Shaping a minibinder for a Sulfurimonas nucleotidyltransferase domain

The target is a nucleotidyltransferase domain-containing protein from Sulfurimonas, and the sequence used may be just one domain of it. The site lies toward its C-terminal end, on helices and an adjoining loop where acidic and hydrophobic side chains sit close together.

Target sequence: MAKIDKIKKIIHNINEIEFAYLFGSYAKNTQTDKSDIDIAVHVKEEYNNFDTKLKIHHKLEINLHKDIDLIILNNAKNFDLLEDIFNEGIILQDAKDDERILFELAKEHEIQDYKIFKRMLDVA

Starting binder, 89 residues: PSRYERLFIELIENALKRATSHVDLLKRLVKIVSRMPDIDIDFLVKQLKKAAKKEGKEKELAKVIEKIKNMTGYEIVEYLKELVEEAEQ

Folding the sequences together gives this model.
Amino acid sequence: MAKIDKIKKIIHNINEIEFAYLFGSYAKNTQTDKSDIDIAVHVKEEYNNFDTKLKIHHKLEINLHKDIDLIILNNAKNFDLLEDIFNEGIILQDAKDDERILFELAKEHEIQDYKIFKRMLDVA
Amino acid sequence: PSRYERLFIELIENALKRATSHVDLLKRLVKIVSRMPDIDIDFLVKQLKKAAKKEGKEKELAKVIEKIKNMTGYEIVEYLKELVEEAEQ
Repeated sequence: MAKIDKIKKIIHNINEIEFAYLFGSYAKNTQTDKSDIDIAVHVKEEYNNFDTKLKIHHKLEINLHKDIDLIILNNAKNFDLLEDIFNEGIILQDAKDDERILFELAKEHEIQDYKIFKRMLDVA
Repeated sequence: PSRYERLFIELIENALKRATSHVDLLKRLVKIVSRMPDIDIDFLVKQLKKAAKKEGKEKELAKVIEKIKNMTGYEIVEYLKELVEEAEQ
């Protein structure tokens, strides 16, 4: 889709970003004209701060002329959301080497622990 | 396959595709197995064979694959590290 290719180009020009996903309605091709564009990014750790989030958000909004829902993955703990991103997301930019895969593997351990904890609460 | 298995397959495929030399390939495999020392060895061997065939590296890895079949993940890491050291001498 031409829109996704445009998003990829914008992401590629942001040096702070290591890897990124498109998720939500745009990734599922269920978006409407009113839909926000849901983007998740993992940034270089030296840029893991609120000012960087604001900068990336602004660059995306200006270039895409759309409302952007931006998630910073570096410390994300919403495990249901992370699972959706990993299963249904479209990779906008991949990391150098295997860094994205290793991030997903580490988060998969946390997700499995969370599911075990949730299951114990439901049974109780 | 599970998400763990899919991620592991991707790691192995990337190692075979992206390695710039035999030594670089061995170093990449050390990193992969070091992160997952309790992986099913039969699964590891199967995926290494598939990726090696896909990348035309079957001969390069034949001896390594035959050797690791009867090893634990910890033994494989040590074996691969030894091969890297020998190649770098």

All structures and binding outcomes here are computed, and none is measured. Each variant is made from the best design so far, the incumbent, and compared with it. Substitutions are always in the binder.

What does R18K do in the binder's first helix? Predicted binding stays about the same, so the starting design remains the incumbent. R18 forms a salt bridge with target D98, whereas lysine only grazes it, and binder Y4 also loses its hydrogen bond to target H109. Keeping the positive charge may be enough at this stage.

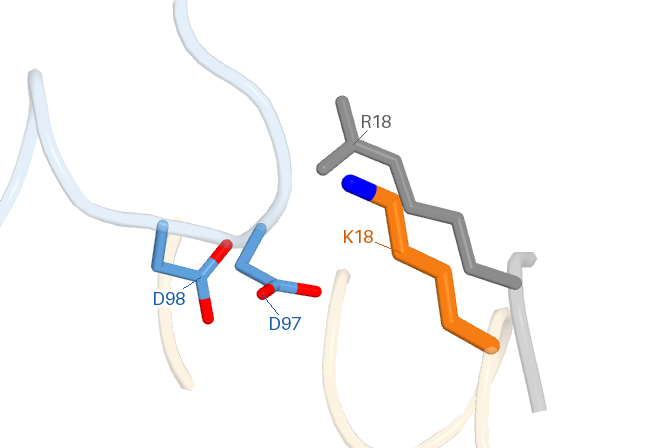
R18K beside target D97 and D98, with the old side chain gray, the new one orange and target residues blue. The close-ups each come from a single predicted structure, whose polar contacts are dashed; the discussion ignores those that don't recur across predictions.

How does N14E fare, one turn earlier in that helix? It is predicted to bind far more weakly and is dropped. N14 hydrogen-bonds to target D98, while the glutamate variant cannot be placed reliably on the target. A likely reason is that a neutral hydrogen-bond donor has become a negative charge facing another.

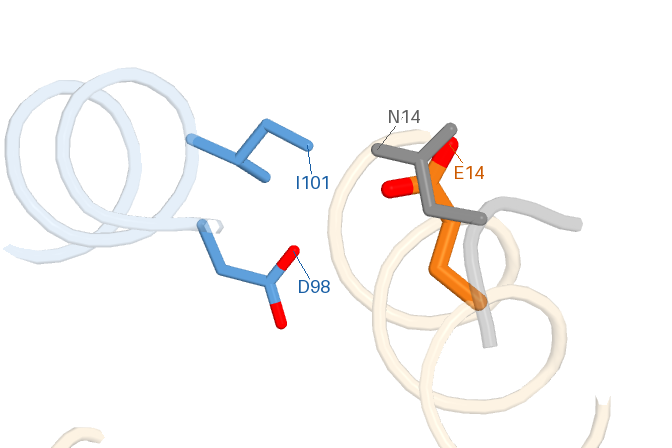
N14E with target D98 and I101.

And I9V, also in the first helix? The ranking is essentially unchanged, and the incumbent stays. Neither side chain makes lasting contact with the target, so removing a methyl group plausibly matters little. The hydrogen bond from binder Y4 to target H109 disappears again without evident cost.

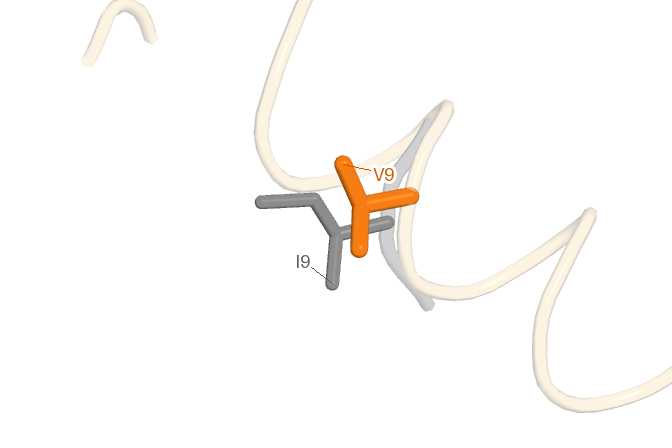
I9V, with no target residue near enough to be drawn.

What happens with Y4S/L11K? The modelled interface deteriorates sharply, leaving no dependable bound arrangement, and the pair is discarded. In the incumbent, Y4 lies against target L105, E108 and H109, and L11 against D98, I101 and L102. Serine removes a ring, while lysine brings a charge to a partly hydrophobic patch. Either could be responsible.

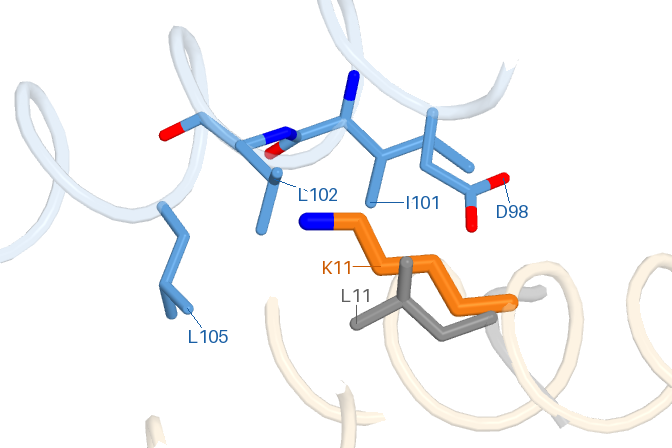
L11K among target D98, I101, L102 and L105, with the two designs superimposed.

What about L11A alone? This variant is predicted to bind more tightly and becomes the incumbent. Alanine gives up leucine's packing and merely brushes target I101, but contacts shift around it. Binder F8 now meets target L105, and binder R18 and R28 gain salt bridges to target D97. In exchange, binder N14 and R18 let go of D98, and L7 of I101. The smaller side chain may let the helices settle into a better overall fit.

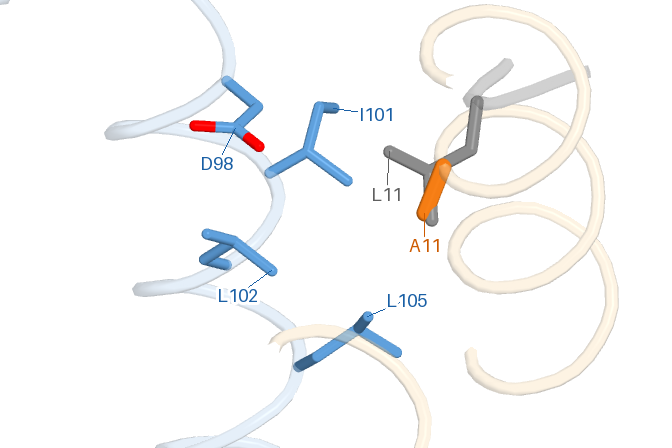
L11A with target D98, I101, L102 and L105.

Where does L7N/E10G lead? It ranks far lower and is set aside. L7 rests on target E104 and L105; asparagine still reaches L105, touches I101 and hydrogen-bonds to E104. Glycine, however, loses E10's salt bridge to target R100 and its packing on I101. New polar contacts elsewhere do not compensate. A polar group among hydrophobic residues and a helix-loosening glycine are both plausible liabilities.

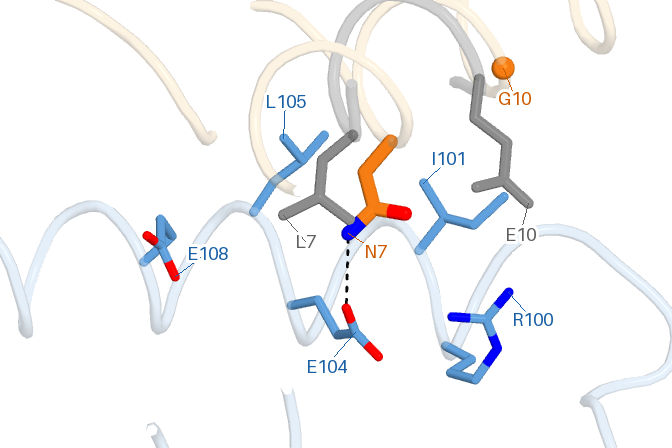
L7N/E10G with target R100, I101, E104 and L105.

How does R3D/R35N compare? It is expected to be a weaker binder, so neither substitution is kept. R3, in the first helix, lies against target F86 and forms salt bridges with E104 and E108; aspartate holds none of these contacts. In the second helix, R35 covers target L105 and A106, but the shorter asparagine reaches only A106. Both lost charge pairing and lost reach may contribute.

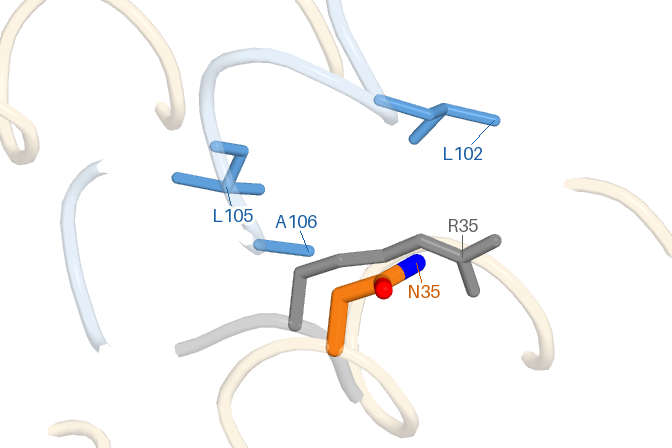
R35N near target L102, L105 and A106.

What comes of R28Y/K31M in the second helix? Predicted binding is much weaker, with no trustworthy placement on the target, and the incumbent stands. R28 pairs with target D97 and D98, and K31 leans on L102. Tyrosine cannot supply those salt bridges, which makes it the chemical suspect, although the two substitutions are not separated here.

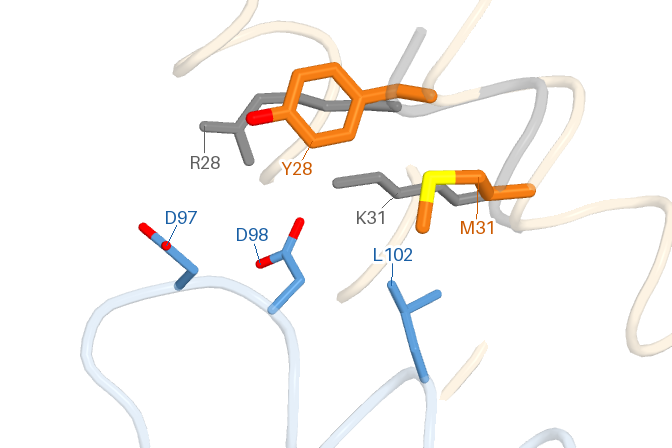
R28Y/K31M with target D97, D98 and L102.

What is the effect of Y4E/F8A? The modelled interface improves, and this variant takes over as incumbent. Y4 had rested on target E108 and F8 on L105. Now E4 only skims L105, E108 and H109, and A8 just reaches L105. Meanwhile, in the loop after the binder's second helix, M36 settles on target L105 and P37 on H109. Removing the aromatic rings may let that loop approach, though neither substitution can be credited alone.

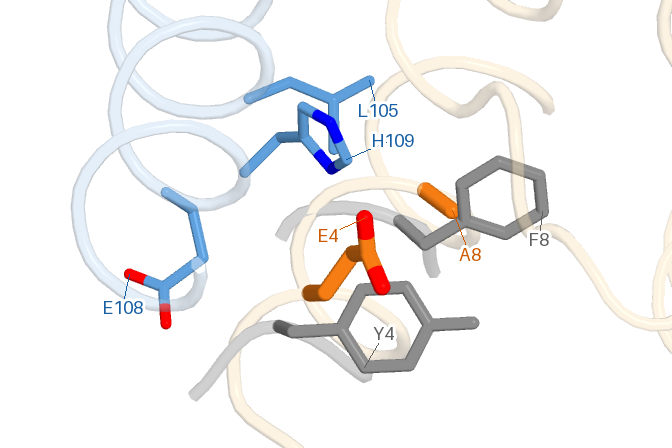
Y4E/F8A with target L105, E108 and H109.

What does I32E/M36D do to the second helix and its loop? The variant ranks much lower and is not retained. It docks in a different orientation: E32 presses against target L105, which I32 only grazed along with L102, and D36 loses methionine's contact with L105. Acidic groups probably suit this hydrophobic patch poorly, and replacing I32 might also disturb the binder's own core.

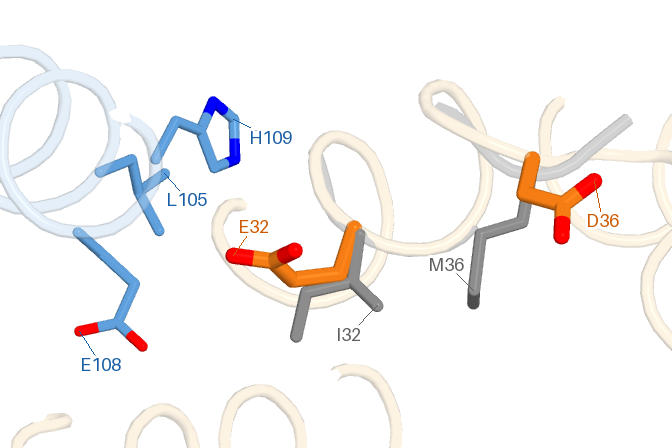
I32E/M36D near target L105, E108 and H109, with the two designs superimposed.

How does the first helix respond to E10D/R18Q? The pair is predicted to bind far more weakly and is rejected. The shorter D10 keeps only a light touch on target I101. R18 had held both the side chain and backbone of target D97, whereas neutral Q18 just brushes D98. Binder R28 also loses its salt bridge to D98. New contacts from binder N14 and K31 apparently cannot replace this grip on the acidic loop.

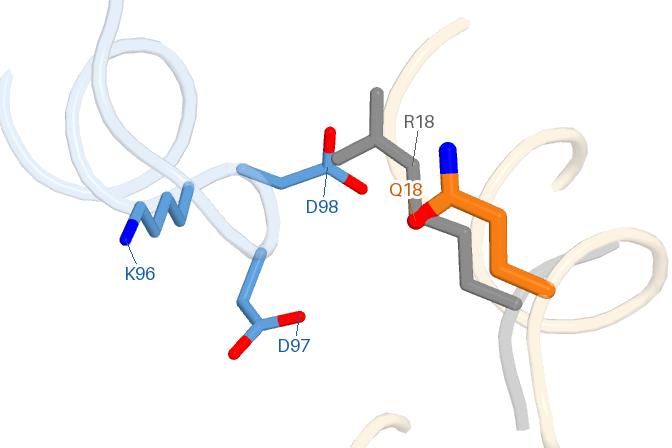
R18Q beside target K96, D97 and D98.

What follows from R18E/R35H? This is expected to be a much weaker binder, and the incumbent is unchanged. No reliable complex emerges, so the explanation rests on the old contacts. Glutamate would face target D97 with a like charge where R18 made a salt bridge, and histidine may be too short to stretch across target L102, L105 and A106 as R35 does.

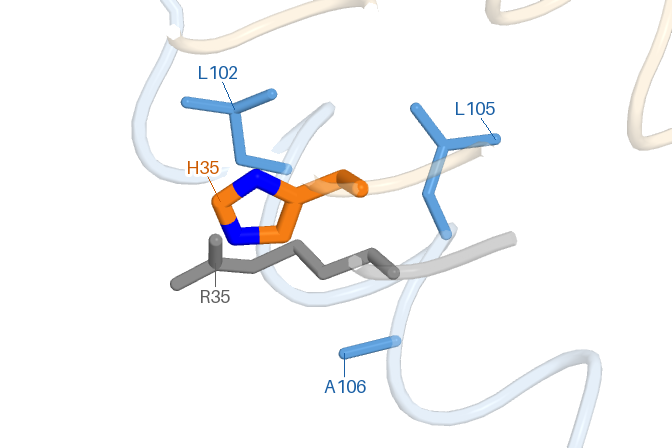
R35H with target L102, L105 and A106.

What does E10K do by itself? It ranks lower and is not carried forward. Lysine lies against target I101 just as glutamate does, but binder R18 loses its hydrogen bond to the backbone of target D97, while binder N14 gains contact with D98. The positive charge may sit badly near target R100, a salt-bridge partner of E10 in earlier models.

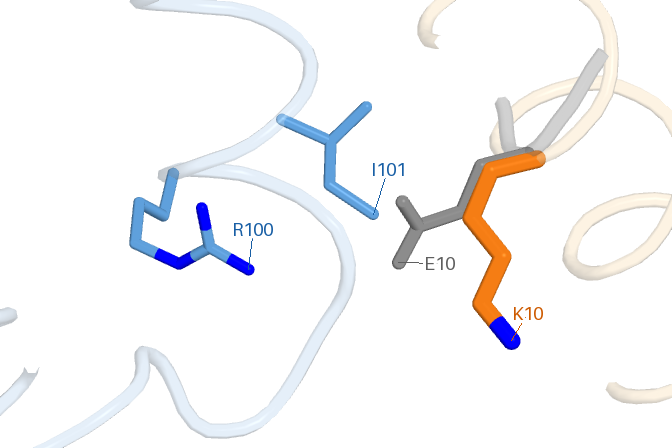
E10K next to target R100 and I101.

How does L7F/K31M turn out? It is predicted to bind more tightly and becomes the new incumbent. Where leucine touched target E104 and L105, phenylalanine also reaches F86, I101 and E108. M31 lies against target L102, as lysine did, but without a charge. Binder R3 trades its salt bridge with target E104 for one with E83 and a hydrogen bond to N87. The ring seems to fill the surface between the target's helices more fully, but methionine may share the credit.

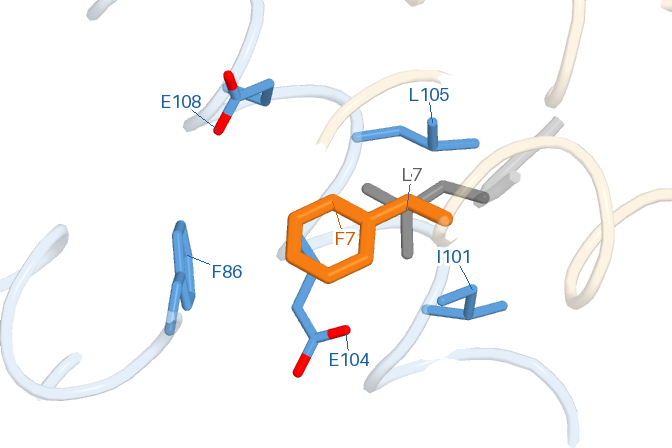
L7F among target F86, I101, E104, L105 and E108.

What about R3N/R28K? The modelled interface deteriorates greatly, and both arginines stay. N3 hydrogen-bonds to target N87 and E108 but lacks R3's salt bridges to E83 and E108 and its packing on F86. K28 preserves the salt bridges to target D97 and D98, although binder R18 loses its own to D97. The contacts point mainly toward position 3, without isolating it.

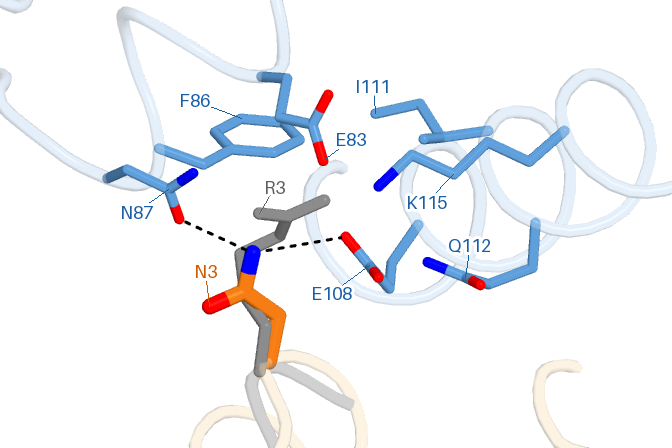
R3N with target E83, F86, N87 and E108.

And R3E on its own? It is expected to be a far weaker binder and is discarded. The variant finds no convincing position on the target. Glutamate would put a negative charge near target E83 and E108, both partners of R3, and any attraction to nearby target K115 seems insufficient. This single substitution supports a need for positive charge here, in keeping with the aspartate and asparagine variants.

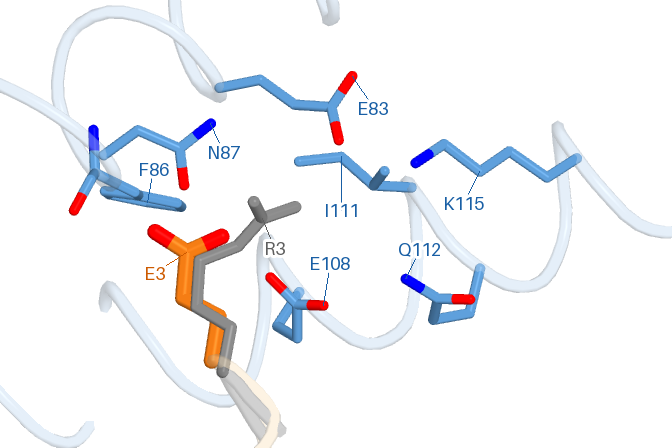
R3E near target E83, F86, E108 and K115, with the two designs superimposed.

What happens with F7L/R18I? The variant ranks far lower, and the incumbent holds. Leucine keeps contact with target E104, L105 and E108 but loses F86 and I101, and binder R3 swings from target E83 and N87 back to E104. Isoleucine only grazes target D97, giving up R18's backbone hydrogen bond and its salt bridges to D97 and D98. Since earlier incumbents carried L7, the arginine's loss probably accounts for much of the drop.

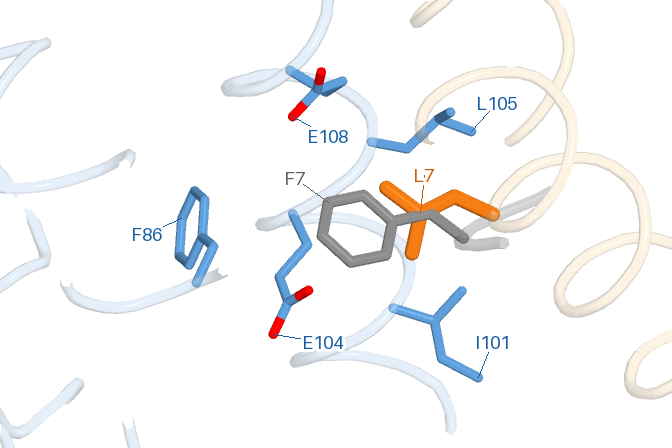
F7L with target F86, I101, E104, L105 and E108.

The best design overall carries Y4E/L7F/F8A/L11A/K31M. It ranks far higher than the start, and its interface is predicted with confidence.

Final sequence: PSREERFAIEAIENALKRATSHVDLLKRLVMIVSRMPDIDIDFLVKQLKKAAKKEGKEKELAKVIEKIKNMTGYEIVEYLKELVEEAEQ

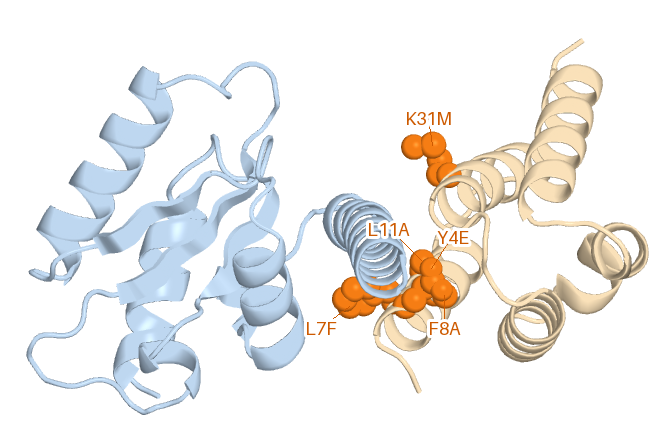
The final complex, with the target pale blue, the binder pale orange and side chains that differ from the start as orange spheres.

For this target, the predictions favor a hydrophobic center flanked by positive charges. At one end, binder R3 engages target E83, F86, N87 and E108. At the other, binder R18 and R28 hold the loop at target D97 and D98. Lysine was tolerated at position 18 in the starting design, but every variant that removed one of these positive charges ranked lower, usually with a second substitution present.

In the center, the models favor an aromatic ring at binder position 7, spanning target F86, I101 and L105, with methionines at 31 and 36 against target L102 and L105 and the long R35 across L102, L105 and A106. Binder E10 suits target R100 and I101. More bulk is not always preferred: alanine ranks above leucine at position 11, and E4 with A8 above the original aromatic pair. The predictions argue against acidic residues at binder positions 3, 14 and 18, against lysine at 10 and, less certainly, against acids at 32 and 36 beside target L105.